A phenylalanine on a loop of the target, a FeoA domain-containing protein from Bacillales, was the landmark of the site where an 87-residue minibinder sat. Every structure described here, and every gain, loss or tie, was a computational estimate rather than a measurement.

Target sequence: MVLADVKAGISARIVDITQVSALVRRRLIDLDIMEGTVVRIKKILPFGGPYTLEAGGQIIGIRRNEAKQIKVVCE

Starting binder: NNSPPVMSSKEGFEDWMMEANKMLSLFKNGKSDEAISAIEYFYDNSDPKDTRRHYRRLIKAIREDSEEEFVRVVDEMAEDVKKVFSQ

Here is the predicted structure of the unmutated complex.
Amino acid sequence: MVLADVKAGISARIVDITQVSALVRRRLIDLDIMEGTVVRIKKILPFGGPYTLEAGGQIIGIRRNEAKQIKVVCE
Amino acid sequence: NNSPPVMSSKEGFEDWMMEANKMLSLFKNGKSDEAISAIEYFYDNSDPKDTRRHYRRLIKAIREDSEEEFVRVVDEMAEDVKKVFSQ
Repeated sequence: MVLADVKAGISARIVDITQVSALVRRRLIDLDIMEGTVVRIKKILPFGGPYTLEAGGQIIGIRRNEAKQIKVVCE
Repeated sequence: NNSPPVMSSKEGFEDWMMEANKMLSLFKNGKSDEAISAIEYFYDNSDPKDTRRHYRRLIKAIREDSEEEFVRVVDEMAEDVKKVFSQ
């Protein structure tokens, strides 16, 4: 499944970030988000805003189109 | 949208504020039909129940030509978004 399919409050483990652009992959790695990282969806912001997720004690936003390209498994 | 595809907490809040200001600008510049259409799209494609109530209030404010009520609703939404990014 993809990150965009994960409902708020659910944790998922990232299994594949190879389909996002190199820029997006670099940003994820800079934030310590990579294959094997467990993230939790917090909220999808209004006005077409980003998915927000919690990873390693920080909260980040990720655009919906990028969340559709990240493969995960629910935990 | 000019914000990065993966955002820190500060960047994510700023990105949201920019989108909210676009909606207000449409309303203030006499593009009320465009603003309503955009908000109806977000309503139909939204899962959060609280967000849908806010969208209904925004549409009502536009139809009643009440910038004051529109801004009040946006401010309420902004506080909710700010809480998402505050730990």

The binder's helices surrounded that residue, target Phe47, and its neighbour Pro46. The binder's N-terminal loop ran along target Gly61 to Arg63 and reached the helix carrying Arg27. Each step mutated the running best and was compared with it.

## Step 1: Gly12 and Phe85

Mutating binder Gly12 to Val and Phe85 to Leu gave a better predicted binder. In helix 1, glycine had only grazed target Leu45, whereas valine rested against Pro50. In helix 4, leucine gave up most of the phenylalanine's contact with target Leu45, Thr52 and Ile59. The valine's added nonpolar surface may have helped, but neither mutation was tested alone. Both were carried forward.

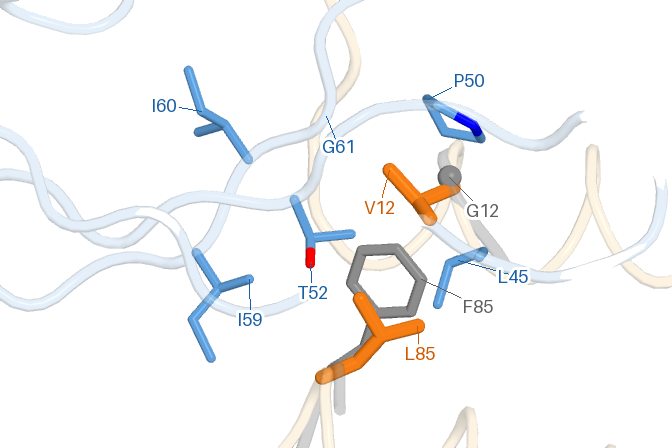
Gly12 to Val and Phe85 to Leu near target Leu45, Pro50, Thr52 and Ile59, with old side chains gray, new ones orange and target residues blue. Here and below, any dashes link polar atoms that lie close in one sampled model; the discussion ignores those that don't recur across predictions.

## Step 2: Phe42 and Met77

With binder Phe42 to Val and Met77 to Gly, predicted affinity decreased sharply. Phe42 in helix 2 had lain against target Phe47 and Gly48, and Met77 in helix 4 against Pro46 and Phe47. The variant could not be placed reliably. Shrinking both side chains probably dismantled part of the pocket around the target loop.

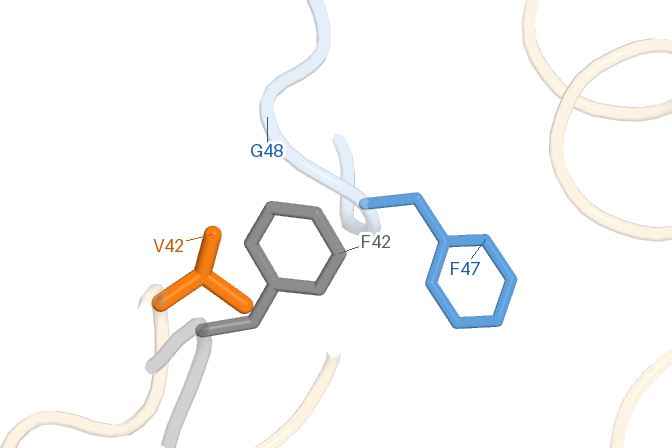
Phe42 to Val, overlaid on the earlier pose, beside target Phe47 and Gly48.

## Step 3: Asp47 and Leu58

Binder Asp47 to Tyr with Leu58 to Phe came out far behind in the prediction. Asp47, in a loop, had only brushed target Ile44, while Leu58 in helix 3 had touched target Phe47. A bulkier residue at 58 may have crowded the pocket, but no dependable complex emerged, and either mutation could have been responsible.

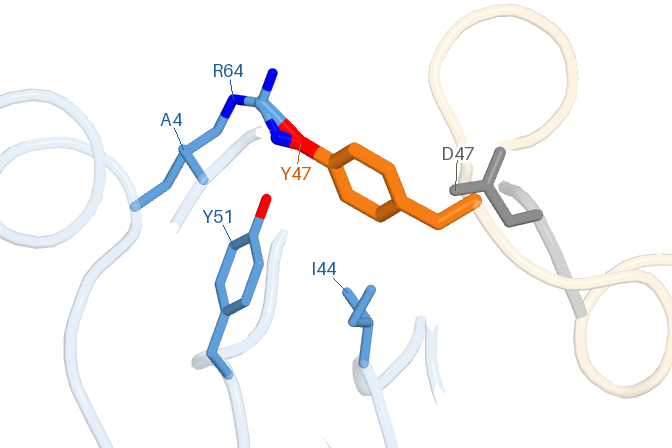
Asp47 to Tyr near target Ile44, Tyr51 and Arg64.

## Step 4: Thr51

Changing binder Thr51 to Asp left predicted affinity about level. This helix 3 position kept its contact with target Pro46 and gained a salt bridge to Lys43. Binder Asp50 lost its own bridge to that lysine, so one charge pair may simply have replaced another. The mutation was not kept.

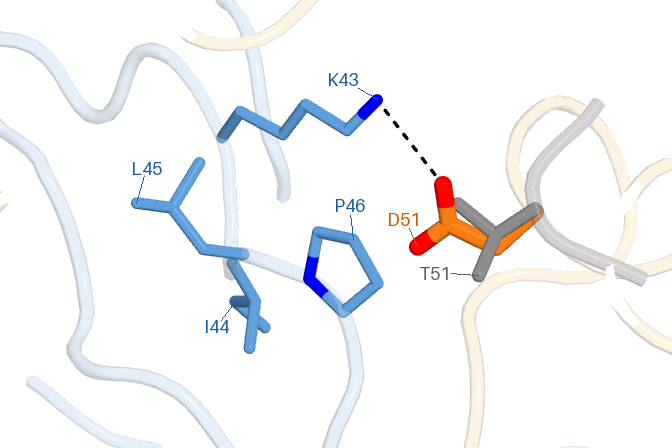
Thr51 to Asp beside target Lys43 and Pro46.

## Step 5: Met7 and Trp16

By the model, Met7 to Asn with Trp16 to Met made the binder much less likely to bind. Met7 in the N-terminal loop had lain across target Pro50, Gly61 and Arg63, and Trp16 in helix 1 had covered Pro46 and Phe47. The variant had no trustworthy placement. Losing nonpolar bulk at two parts of the interface was a plausible cause.

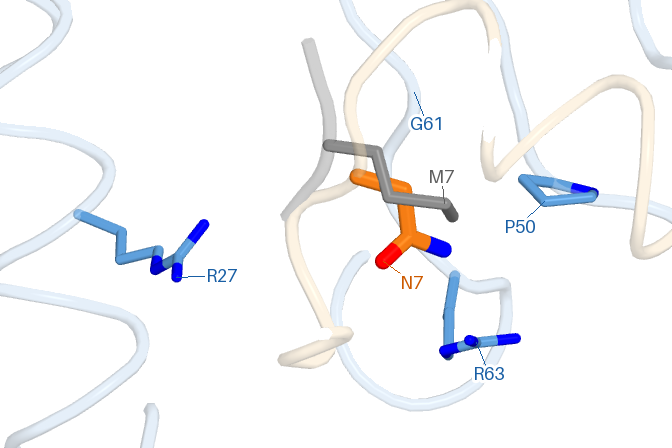
Met7 to Asn among target Pro50, Gly61 and Arg63.

## Step 6: Met7

The single mutation Met7 to Trp produced a poorer predicted binder. Tryptophan reached the same target residues and kept the main-chain hydrogen bond with Gly61, although binder Thr51 lost contact with target Pro46. The local contacts did not explain the decline; a flexible chain may fit here better than a broad, rigid ring.

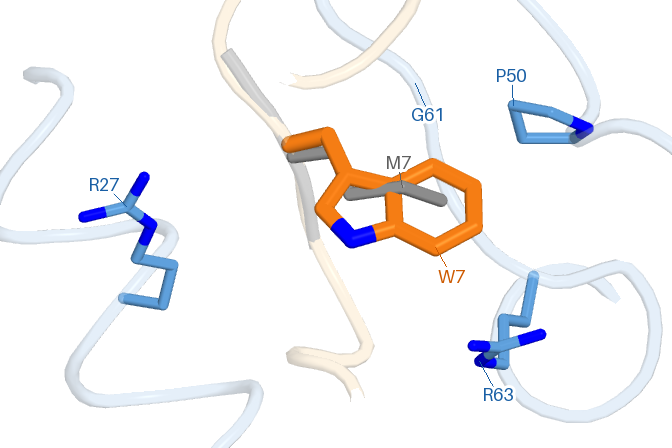
Met7 to Trp among target Pro50, Gly61 and Arg63.

## Step 7: Tyr55

Binder Tyr55 to Phe, in helix 3, decreased predicted affinity. The ring still met target Pro46 and Phe47, but without its hydroxyl it could not hydrogen-bond to the Phe47 backbone. That bond probably mattered, though the salt bridge from binder Asp50 to target Lys43 also disappeared.

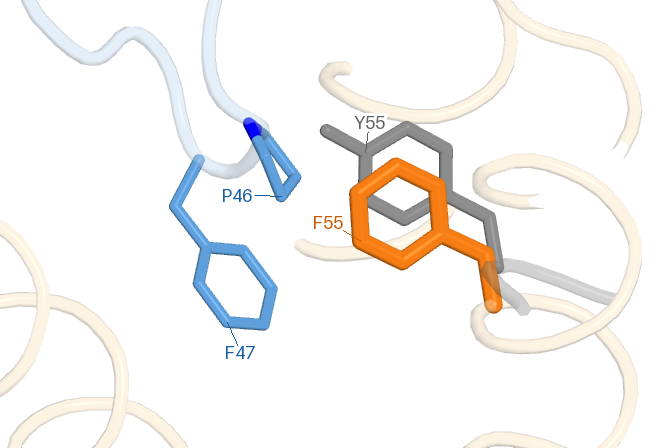
Tyr55 to Phe beside target Pro46 and Phe47.

## Step 8: Trp16

Binder Trp16 to Phe came out ahead in the prediction. Phenylalanine stayed against target Pro46 and Phe47 while giving up tryptophan's hydrogen bond to the Pro46 backbone, and binder Ser9 regained a hydrogen bond to the backbone of target Ile59. The smaller ring may have let helix 1 settle more comfortably. This variant became the running best.

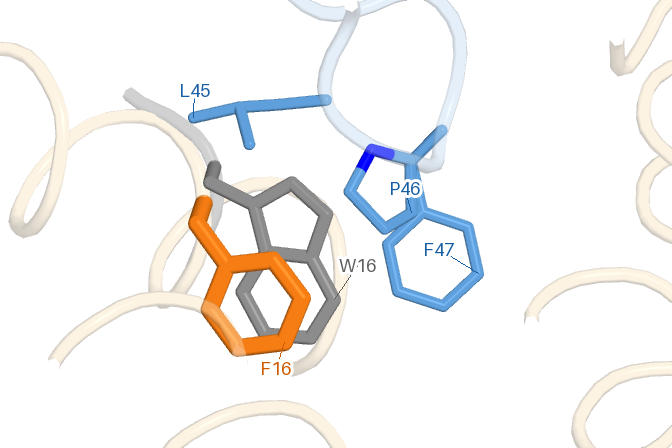
Trp16 to Phe beside target Leu45, Pro46 and Phe47.

## Step 9: Pro48

Mutating binder Pro48 to Asp made no clear difference to the prediction. The loop proline had leaned on target Lys43, and aspartate formed a salt bridge with it instead. Exposed charge pairs often add little, because water already solvates both partners well. The running best kept its proline.

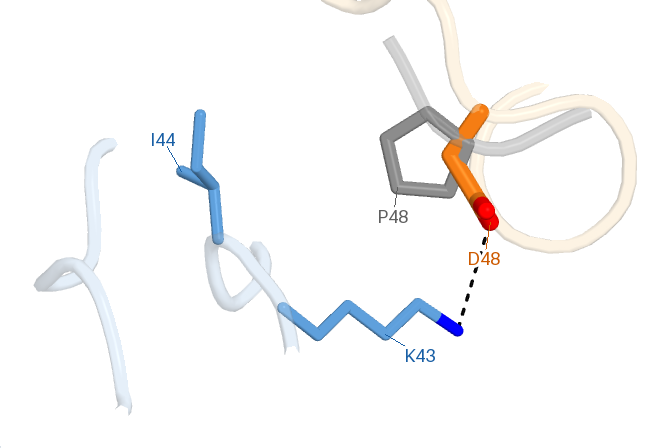
Pro48 to Asp near target Lys43 and Ile44.

## Step 10: Val6

With Val6 to Phe, the binder was less likely to bind, by the model. This loop position still touched target Arg27 and Leu28 and now reached Leu31 and Ile60, but its backbone hydrogen bond to Arg27 was gone. Binder Glu11 also lost its salt bridge to target Arg27, and binder Ser9 its main-chain bond with target Ile59. The larger ring may have won its extra contacts by displacing the loop.

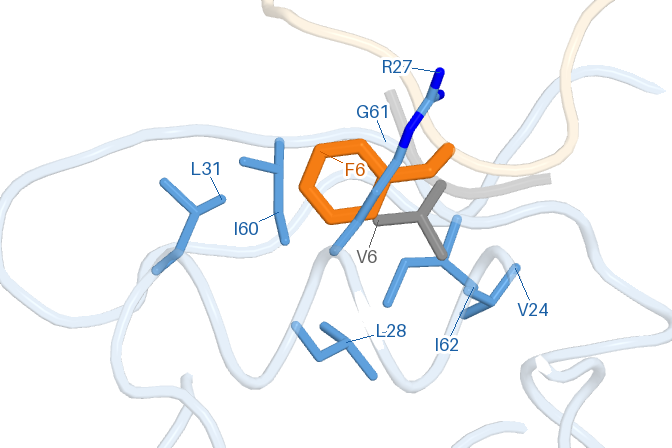
Val6 to Phe among target Arg27, Leu28, Leu31 and Ile60.

## Step 11: Tyr55

Tyr55 to Leu yielded a poorer predicted binder. Leucine remained against target Phe47 but could not hydrogen-bond to its backbone. An aromatic and an aliphatic replacement had now both fallen behind, pointing to the tyrosine hydroxyl as the useful feature.

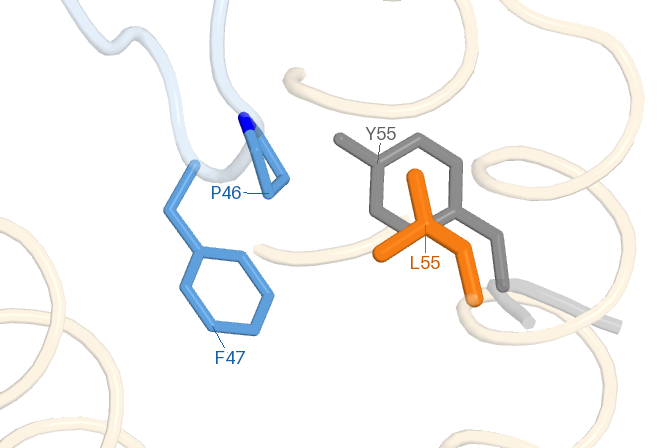
Tyr55 to Leu beside target Pro46 and Phe47.

## Step 12: Glu19

After binder Glu19 to Ser, predicted affinity was essentially unchanged. Both residues touched target Phe47 from helix 1, suggesting that neither length nor charge mattered much here. Glu19 stayed.

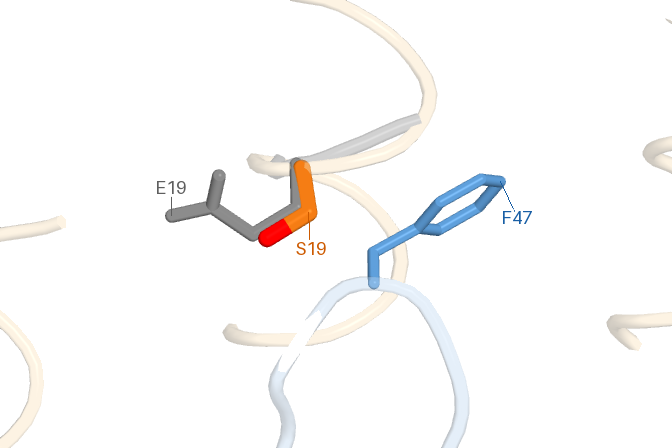
Glu19 to Ser beside target Phe47.

## Step 13: Pro48 and Thr51

Combining binder Pro48 to Asp with Thr51 to Asp increased predicted affinity. Both aspartates formed salt bridges with target Lys43, and Asp51 retained the contact with Pro46. Each had been neutral alone, although Asp51 was tested before Phe16 arrived. Together they may have formed a more effective acidic patch around the lysine. Both joined the running best.

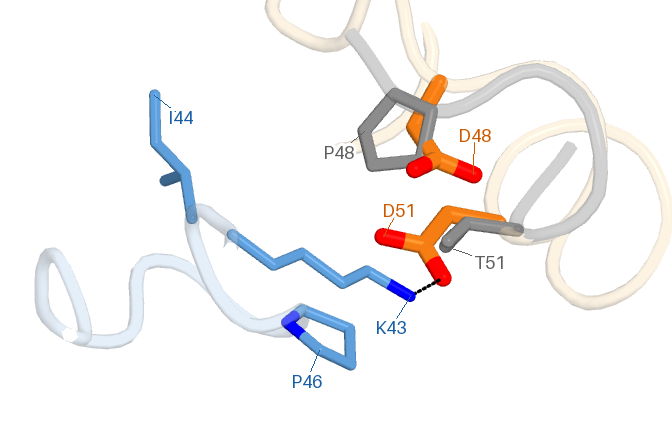
Pro48 to Asp and Thr51 to Asp near target Lys43, Ile44 and Pro46.

## Step 14: Ser9

Ser9 to Pro, at the start of binder helix 1, gave a better predicted binder. Proline traded serine's hydrogen bonds with the target Ile59 backbone for nonpolar contact with that residue. Elsewhere, binder Val84 gained contact with target Thr52, and binder Glu11 lost its bridge to target Arg27. Proline often suits the first turn of a helix, so rigidity and packing may have outweighed the lost bonds. It was carried forward.

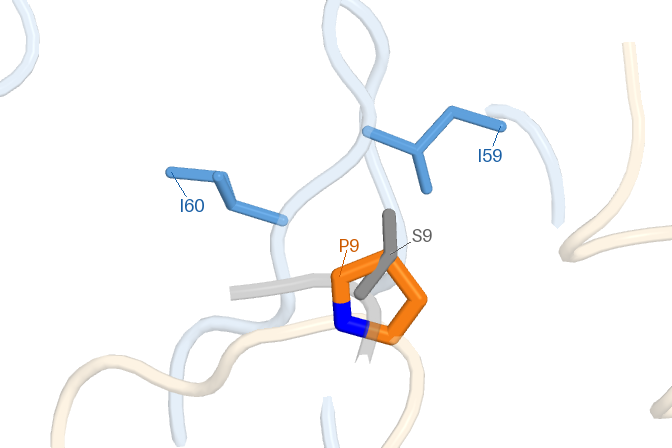
Ser9 to Pro beside target Ile59 and Ile60.

## Step 15: Val12 and Leu85

Binder Val12 to Asp with Leu85 to Asp decreased predicted affinity steeply. Position 12 kept its contact with target Leu45 but lost Pro50, while position 85 still only skimmed Thr52 and Ile59. Contacts along the binder's N-terminal loop also shifted. Placing charge against nonpolar surface was probably costly, though the two mutations were not separated.

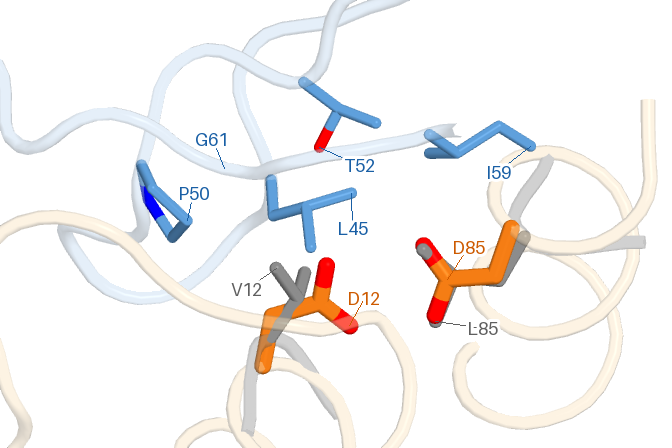
Val12 to Asp and Leu85 to Asp near target Leu45, Pro50, Thr52 and Ile59.

## Step 16: Ala20 and Asp48

Binder Ala20 to Gly with Asp48 to Gln came out about even in the prediction. Glycine in helix 1 lost most of alanine's contact with target Phe47. Glutamine exchanged the salt bridge to target Lys43 for contact with Ile44 and a hydrogen bond to its backbone, which may have compensated. Neither mutation was kept.

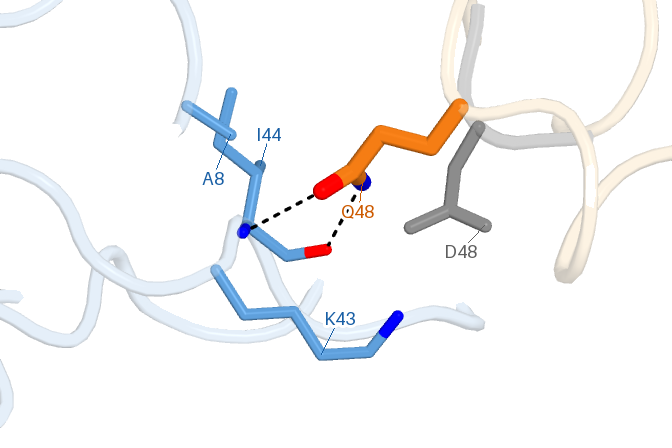
Asp48 to Gln near target Lys43 and Ile44.

## The overall best

The variant from step 14 ranked highest and was a far better predicted binder than the start. It carried Ser9 to Pro, Gly12 to Val, Trp16 to Phe, Pro48 to Asp, Thr51 to Asp and Phe85 to Leu, and its complex was modelled with confidence.

Final binder: NNSPPVMSPKEVFEDFMMEANKMLSLFKNGKSDEAISAIEYFYDNSDDKDDRRHYRRLIKAIREDSEEEFVRVVDEMAEDVKKVLSQ

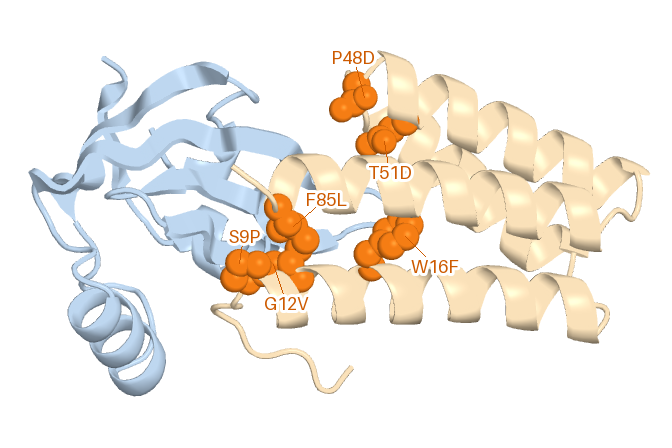
The final complex, with the target pale blue, the binder pale orange and side chains that differ from the start as orange spheres.

## What this target wants from a binder

The predictions favored a nonpolar pocket around target Pro46 and Phe47, lined by binder Phe16, Met23, Phe42, Leu58 and Met77, with Tyr55 supplying a hydroxyl to the target backbone. Along the target's strands, they favored methionine at binder position 7, proline at 9 and valine at 12, the last adopted together with Leu85. A compact valine at 6 suited the target helix. Near target Lys43, aspartates at binder 48 and 51 were favored as a pair, though glutamine at 48 was tolerated alongside Gly20.

The predictions argued against large rings at binder positions 6 and 7, and against losing the hydroxyl at 55. The heaviest predicted penalties came from paired mutations: shrinking 42 and 77, putting aromatic rings at 47 and 58, reducing nonpolar bulk at 7 and 16, and placing negative charges at 12 and 85.